Side-chain changes in a minibinder for a nuclear transport factor 2 family protein

The starting design was a helical minibinder of 92 residues, set against a nuclear transport factor 2 family protein from Gammaproteobacteria. All structures here were computed rather than measured, so every effect on binding is a prediction.

Target sequence: MISWRAALIAERESNPSRKLPFSEVEVTQDQAIALWKQEEQFWLRSADFYESNLAPGSLMVLPKPVGIMDREATIDSIRSGSRWKNVSFSAKHCVIPTPEMAALAYRVHADRGSSGTSYIAQCSSTYVRSNGQWLLVMHHQTPAGQGTEARA

Starting binder sequence: MRFSEEEREKYIEVLERLLDAYEEGNEAVYDEIDPKDVFNAKQAFEEIAEERLEKSGGKDEKLKEFLASDGIAYNFEANADKFAEVLREIKQ

The predicted pose of the binder on its target:
């Protein structure tokens, strides 16, 4: 005779919506750490990093008046300009709904090292895993700025 | 210095065109300018402002405040008056 405890355990094990096992949670946390390091590199590193880590067809959605830039335009612009000197992330969220997809959402503080104040934005990034490597597919910035100035 | 004098002149003109479009309420101009040129113009503008602030010995408070506020770079419409003010100084 199956006890009520045995039946309850069997029901939990047969439910596909159950929480991930402990070992799968630990793998997800390791992937999240790697993704946050990669996100930081996109702010700090040169065009060579972009060439190696942007997915085909990737898009950057940047504040007006810049707008939307494709992969080629992004790499060319990073090659032409200077990079952020310092970056930090707060309000960090990472979701990995499948082994091949991740999304990050965060608040960025970045500066170019010339003053004590920084660029502040709310950001998201979507990654795909391809051949064991996370590639950035889409990045979005919305200035979280101190744009409290009234417009006449 | 990442941008040549000719590139800086080109990008100043891009920024002036964006400012004029904003002041006239003509958003169609935003779609006519290559996003890469807008991105580079913002970079060039910051580079010029940083250079001018350094030459002032860190004493040009307008440029210091602008660079600290990240005005033109990422919140252009909210900071258009500040952007116009700095652009006029840079052109001197």
């Amino acid at each position: 005779m199956i006890s009520w405890r045995a039946a309850l355990i069997a029901e939990r094990e047969s439910n596909p919506s159950r929480k991930l096992p402990f070992s799968e949670v630990e793998v997800t946390q390791d992937q999240a750490i790697a993704l946050w390091k990669q996100e930081e590199q996109f702010w700090l590193r040169s065009a060579d990093f972009y060439e190696s880590n942007l997915a085909p067809g990737s898009l950057m959605v940047l504040p007006k008046p810049v707008g939307i830039m494709d992969r080629e335009a992004t790499i060319d612009s990073i090659r032409s300009g200077s990079r952020w000197k310092n970056v930090s992330f707060s309000a960090k969220h990472c979701v990995i709904p499948t082994p091949e997809m991740a999304a990050l959402a965060y608040r960025v503080h970045a500066d170019r090292g010339s003053s004590g104040t920084s660029y502040i934005a709310q950001c998201s990034s979507t990654y795909v895993r391809s051949n064991g490597q996370w590639l950035l597919v889409m990045h979005h910035q919305t200035p979280a700025g101190q744009g409290t100035e009234a417009r006449a | 210095m990442r941008f040549s004098e000719e590139e800086r002149e080109k990008y100043i003109e891009v920024l002036e065109r964006l400012l004029d479009a904003y002041e006239e309420g003509n958003e169609a101009v935003y779609d006519e300018i290559d996003p890469k040129d807008v991105f580079n113009a913002k970079q060039a503008f910051e580079e010029i402002a940083e250079e001018r602030l350094e030459k002032s010995g860190g004493k040009d408070e307008k440029l210091k405040e602008f660079l600290a506020s990240d005005g033109i770079a990422y919140n252009f419409e909210a900071n258009a008056d500040k952007f116009a003010e700095v652009l006029r100084e840079i052109k001197q």

The binder's third helix lay across the target, with P35, V38, F39 and K42 gathered around target V66. Binder L18, Y30 and F76 packed against target P65, while binder E27 and E46 formed salt bridges with target K64 and R112, respectively. In a binder loop, Y74 rested on target W84 and Y119. Each new design was made from, and compared with, the best so far, called the template.

Y30R/L67V was expected to reduce affinity. Binder Y30, in helix 2, had packed on target K64 and P65, whereas L67, in helix 4, only grazed target S115. No reliable pose emerged. Replacing an aromatic ring with a positive charge beside a lysine may have been unfavorable, but the substitutions were not tested separately.

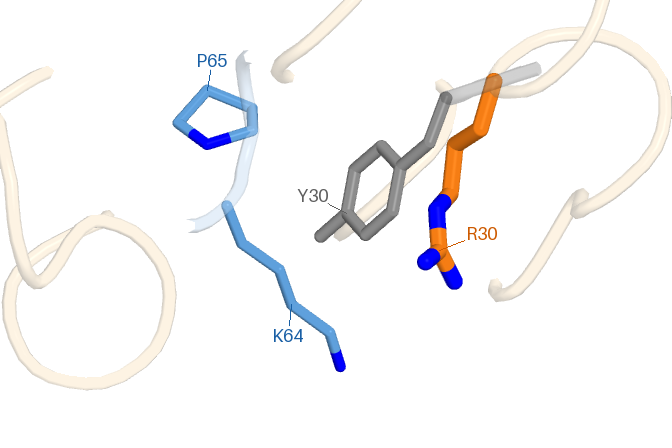
Y30R near target K64 and P65, with the old side chain in gray, the new one in orange and target residues in blue. In every panel, a dashed line is a polar contact in that particular model; the text counts only contacts that most of the models share.

F76V/A78V, both in helix 5, was also expected to lower affinity. Binder F76 had packed on target P65, and A78 had brushed target G147. This design could not be placed confidently either. Valine is shorter than phenylalanine and less suited to a helix than alanine, so either change could have contributed.

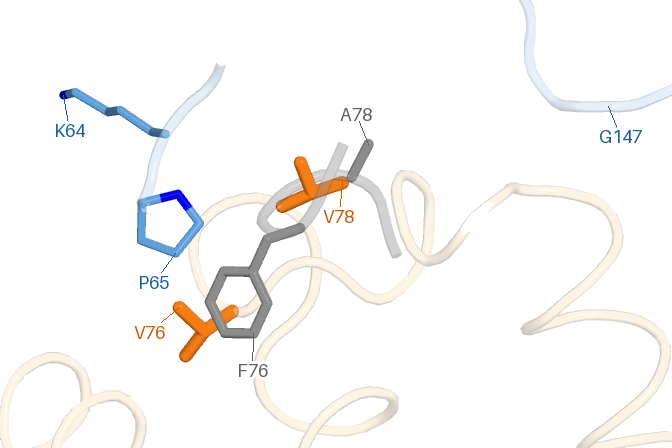
F76V/A78V with target K64, P65 and G147.

K36S/K42M was expected to enhance affinity greatly. In helix 3, binder K36 had packed on target A73 and paired with target D76, while serine made only glancing contact. Position 42 shifted from target V66 to P65, where uncharged methionine plausibly suited the nonpolar surface better than lysine. Binder D70 also gained a hydrogen bond to the backbone of target R112. This design became the template.

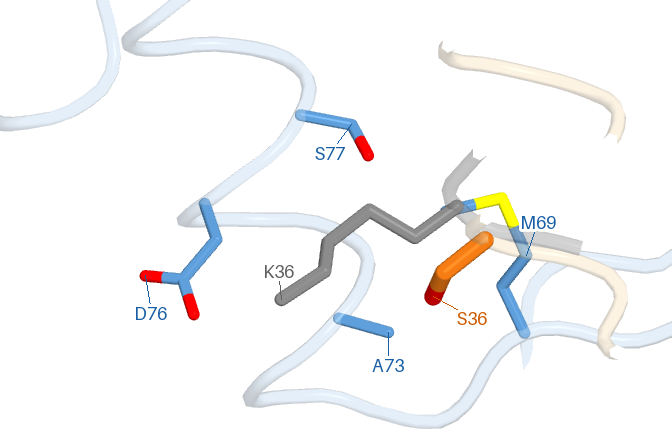
K36S with target M69, A73, D76 and S77.

For D70K/A78H, a large reduction in affinity was expected. Binder loop residue D70 had hydrogen-bonded to target R112, S114 and T117, despite lying near the like charge of target D111. Lysine lost those bonds and merely skimmed R112, and binder H78 remained peripheral. The aspartate's hydrogen bonds may have outweighed its awkward charge.

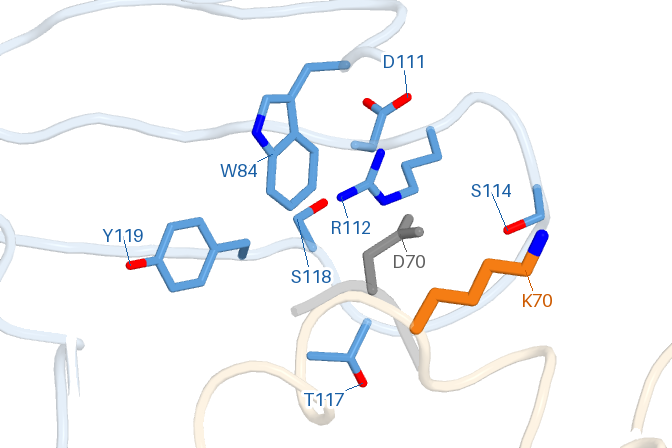
D70K with target D111, R112, S114, T117 and neighboring residues.

D70F/A78D was likewise expected to reduce affinity. Both new side chains only brushed target Q146, and the hydrogen bonds of binder D70 were again lost. A short polar residue seemed to suit this loop better than a long or bulky one, although position 78 had changed in both designs.

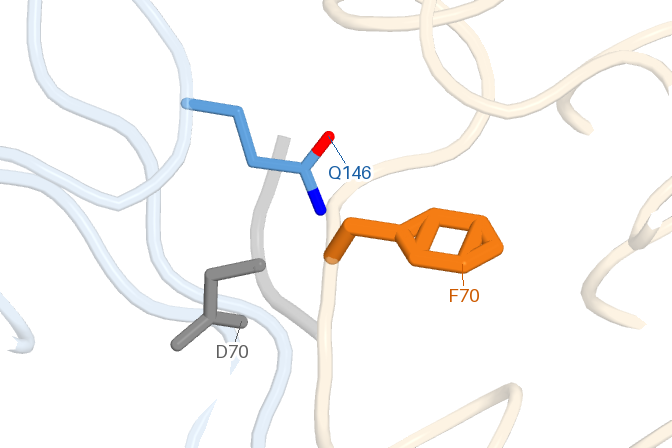
D70F near target Q146, with the old binder laid onto the new pose.

An enhancement of affinity was expected from F3Y/D34E/V38A/I90V. Near the binder's N terminus, Y3 packed on target S80, where the template's phenylalanine had made no steady contact. Binder A38 still reached target P65 and V66, while positions 34 and 90 stayed off the interface. The backbone of binder L67, S69 and G71 gained hydrogen bonds to target T117, as D70 left D111 and R112. No single substitution could be credited, and all four passed into the new template.

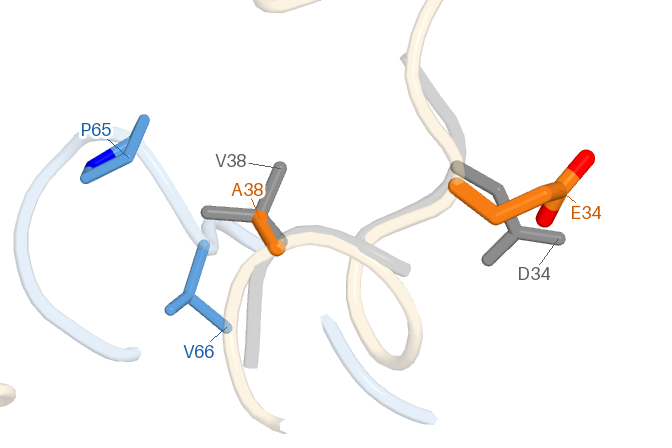
V38A and D34E with target P65 and V66.

L67P/Y74F was expected to reduce affinity. Binder L67 had shared a backbone hydrogen bond with target T117, which vanished along with those of binder S69 and G71. Proline lacks an amide hydrogen and restricts the backbone, so it may have disturbed this stretch. Binder F74 kept the packing on target W84 and Y119 and added P63, making it the less obvious cause.

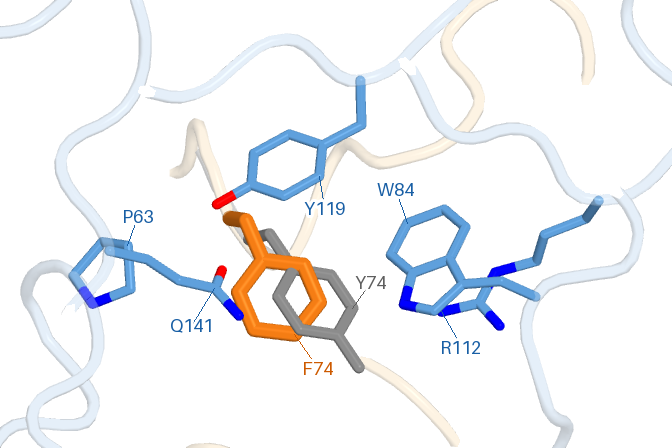
Y74F with target P63, W84, R112, Y119 and Q141.

Lower affinity was expected for Y22N/Y30F/N40A/E46Q. In binder helix 1, Y22 had packed against and hydrogen-bonded to target R151, which asparagine did not. Neutral Q46 lost the salt bridge to target R112. Binder F30 preserved the packing on target K64 and P65, and A40 gave up only faint contacts. The lost interactions with the arginines offered the likeliest explanation.

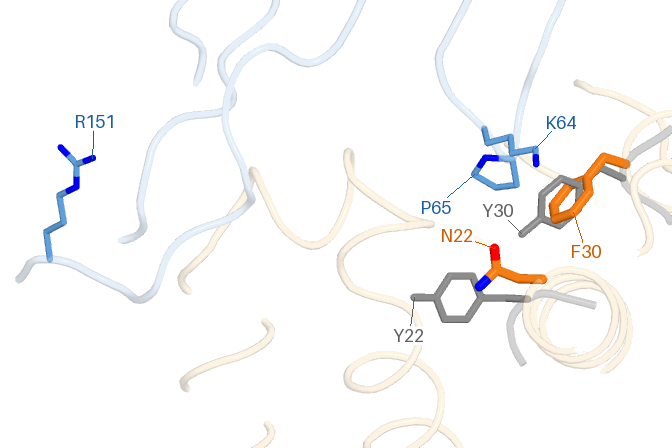
Y30F and Y22N with target K64, P65 and R151.

A38L/M42I/S69T/E77M was expected to reduce affinity sharply. Binder L38 and I42 touched the same target residues as their predecessors, so their contacts explained little. Binder M77, in helix 5, packed on target K64 but could not replace the glutamate's salt bridge, and T69 lost the backbone hydrogen bond to target T117. These polar losses may have mattered more than the added nonpolar bulk.

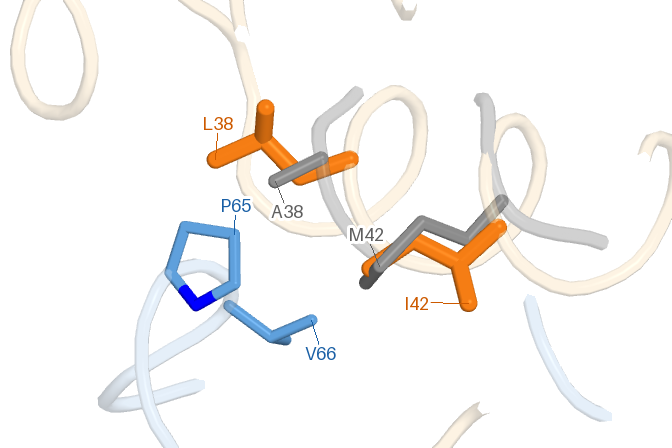
A38L and M42I with target P65 and V66.

Q43M/I72A was expected to enhance affinity. Binder Q43, in helix 3, had hydrogen-bonded to the backbone of target S82, whereas methionine packed on target S77 and G81. In the binder loop, A72 gave up most of isoleucine's contact with target T117. Meanwhile, binder R2 bonded to the backbone of target G81, N40 to target S77, and M42 reached target V66. A snugger fit of helix 3 may have compensated for the lost contacts, and this design became the template.

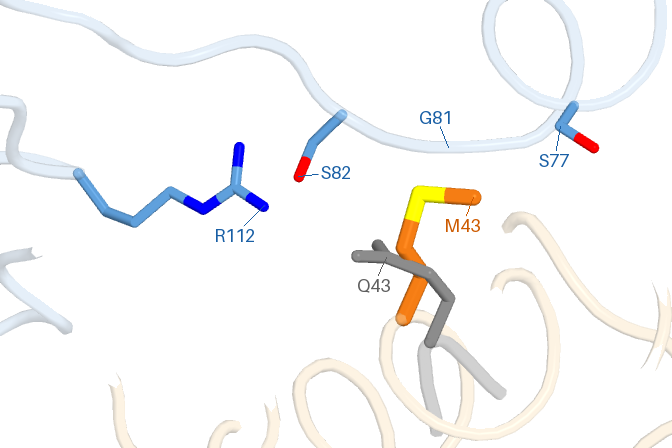
Q43M with target S77, G81, S82 and R112.

With R2L/F39Y, affinity was expected to fall steeply. Binder L2 still touched target G81, but its side chain could not make arginine's hydrogen bond. Binder F39 had nestled among target L62, V66, M69 and S77, and tyrosine lost L62 and M69. Its hydroxyl may have fitted poorly in this largely nonpolar site, since neighboring binder residues N40, M42 and M43 lost contacts too.

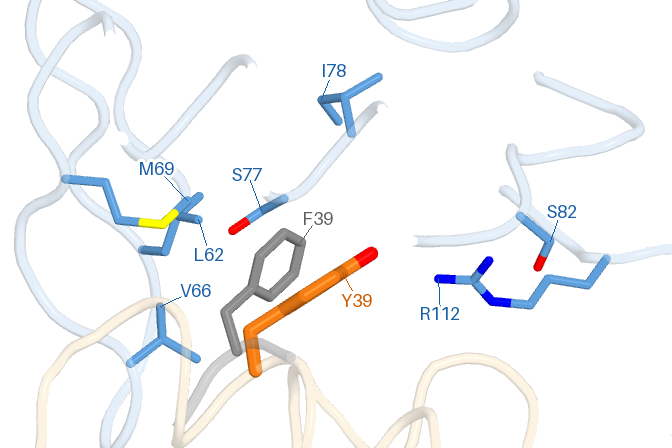
F39Y with target L62, V66, M69, S77 and surrounding residues.

E46K/E77L was expected to reduce affinity greatly. Binder E46 had paired with target R112 and hydrogen-bonded to target T117, whereas lysine put a positive charge beside the arginine. Binder L77 kept packing against target K64 without the salt bridge. Losing charge complementarity at both sites probably contributed to the drop.

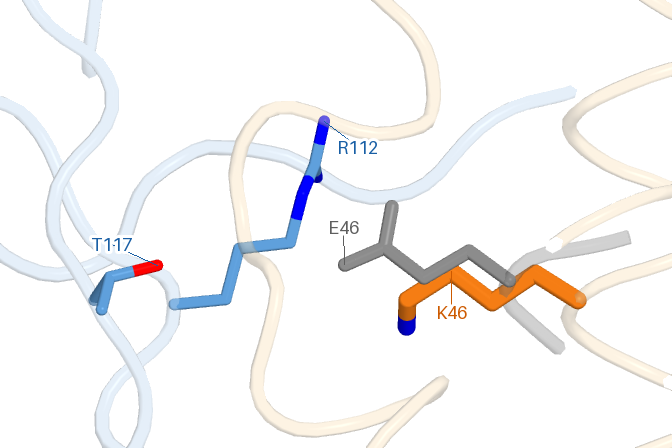
E46K with target R112 and T117.

A marked reduction in affinity was expected for A38L/A68H/A72N/K82R. Binder H68, in helix 4, made new hydrogen bonds to target S115, G116 and S118, and L38 added packing on target P65. Binder N72 only grazed the target, and R82 stayed clear. However, binder Y3, Y30 and P35 lost their packing on target S80, K64 and V66, respectively. The new contacts may have come at the expense of the established fit.

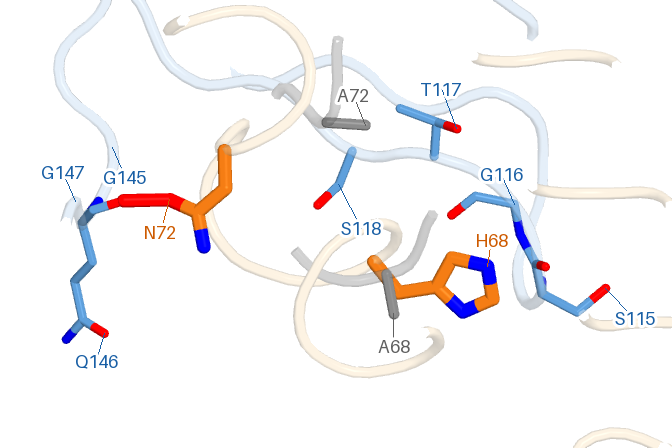
A68H and A72N with target S115 to S118 and G145 to G147.

L67I/E77V was expected to reduce affinity substantially. Binder I67 lost the backbone hydrogen bond to target T117, and V77 lost the salt bridge to target K64. The pose shifted, and binder F39 left target L62 and M69. Both new residues branch close to the backbone, which may also have strained their helices.

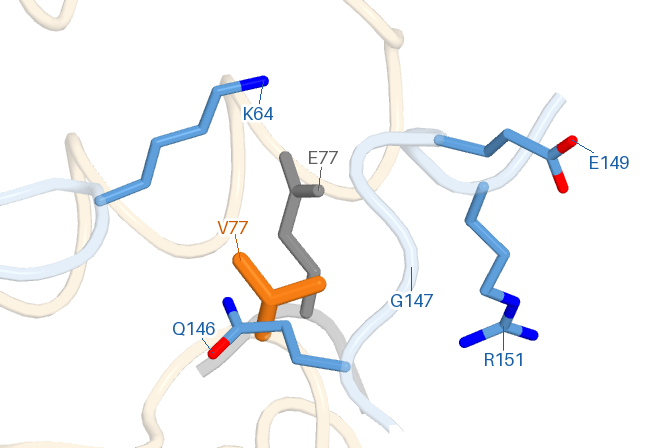
E77V with target K64, Q146, G147, E149 and R151.

For A38K/M43F/E77D/D81G, the expectation was a large loss of affinity. Binder K38 hydrogen-bonded to the backbone of target P65 and V66, but P35 and M42 lost their packing on V66. Binder F43 lay against target W84 and R112 instead of S77 and G81. Binder D77 kept the salt bridge to target K64, so a lost charge pair there was not the explanation. Crowding along helix 3 was possible, as was a loosening of helix 5 by glycine at binder position 81, away from the interface.

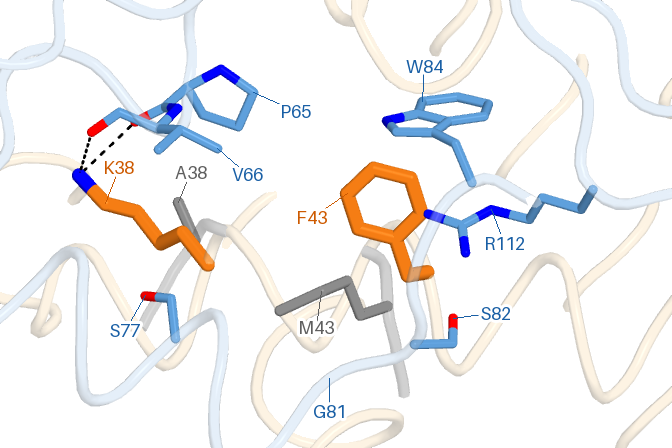
A38K and M43F with target P65, V66, S77, G81, S82, W84 and R112.

The best design overall was the one that added Q43M/I72A, carrying F3Y/D34E/K36S/V38A/K42M/Q43M/I72A/I90V in all. Its interface was modeled with confidence, and it was expected to have much higher affinity than the starting design.

Final binder sequence: MRYSEEEREKYIEVLERLLDAYEEGNEAVYDEIEPSDAFNAMMAFEEIAEERLEKSGGKDEKLKEFLASDGAAYNFEANADKFAEVLREVKQ

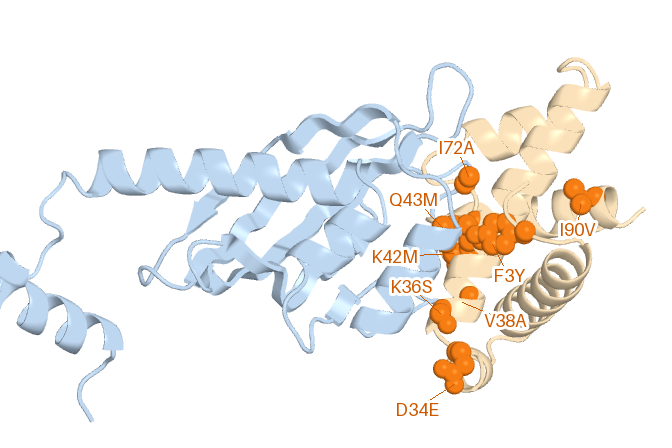
The final complex, with the target in pale blue, the binder in pale orange and side chains that differ from the start as orange spheres.

The predictions favored a nonpolar center on binder helix 3: phenylalanine at 39 against target L62, V66 and M69, methionine at 42 and 43, and a small residue at 38. Around it, they favored aromatic rings at binder 30 and 76 against target P65, and at 74 against target W84 and Y119. At the edges, they favored glutamates at binder 27 and 77 facing target K64 and at 46 facing target R112, with arginine at 2 reaching the backbone of target G81. They also favored keeping binder L67 and D70, in a stretch that hydrogen-bonded along target T117 to I120.

Because substitutions always came in groups, these preferences remained inferences. With that caution, the predictions argued against large residues at binder 38, tyrosine at 39, loss of the acidic charge at 46 or 77, lysine or phenylalanine at 70, and proline, valine or isoleucine at 67.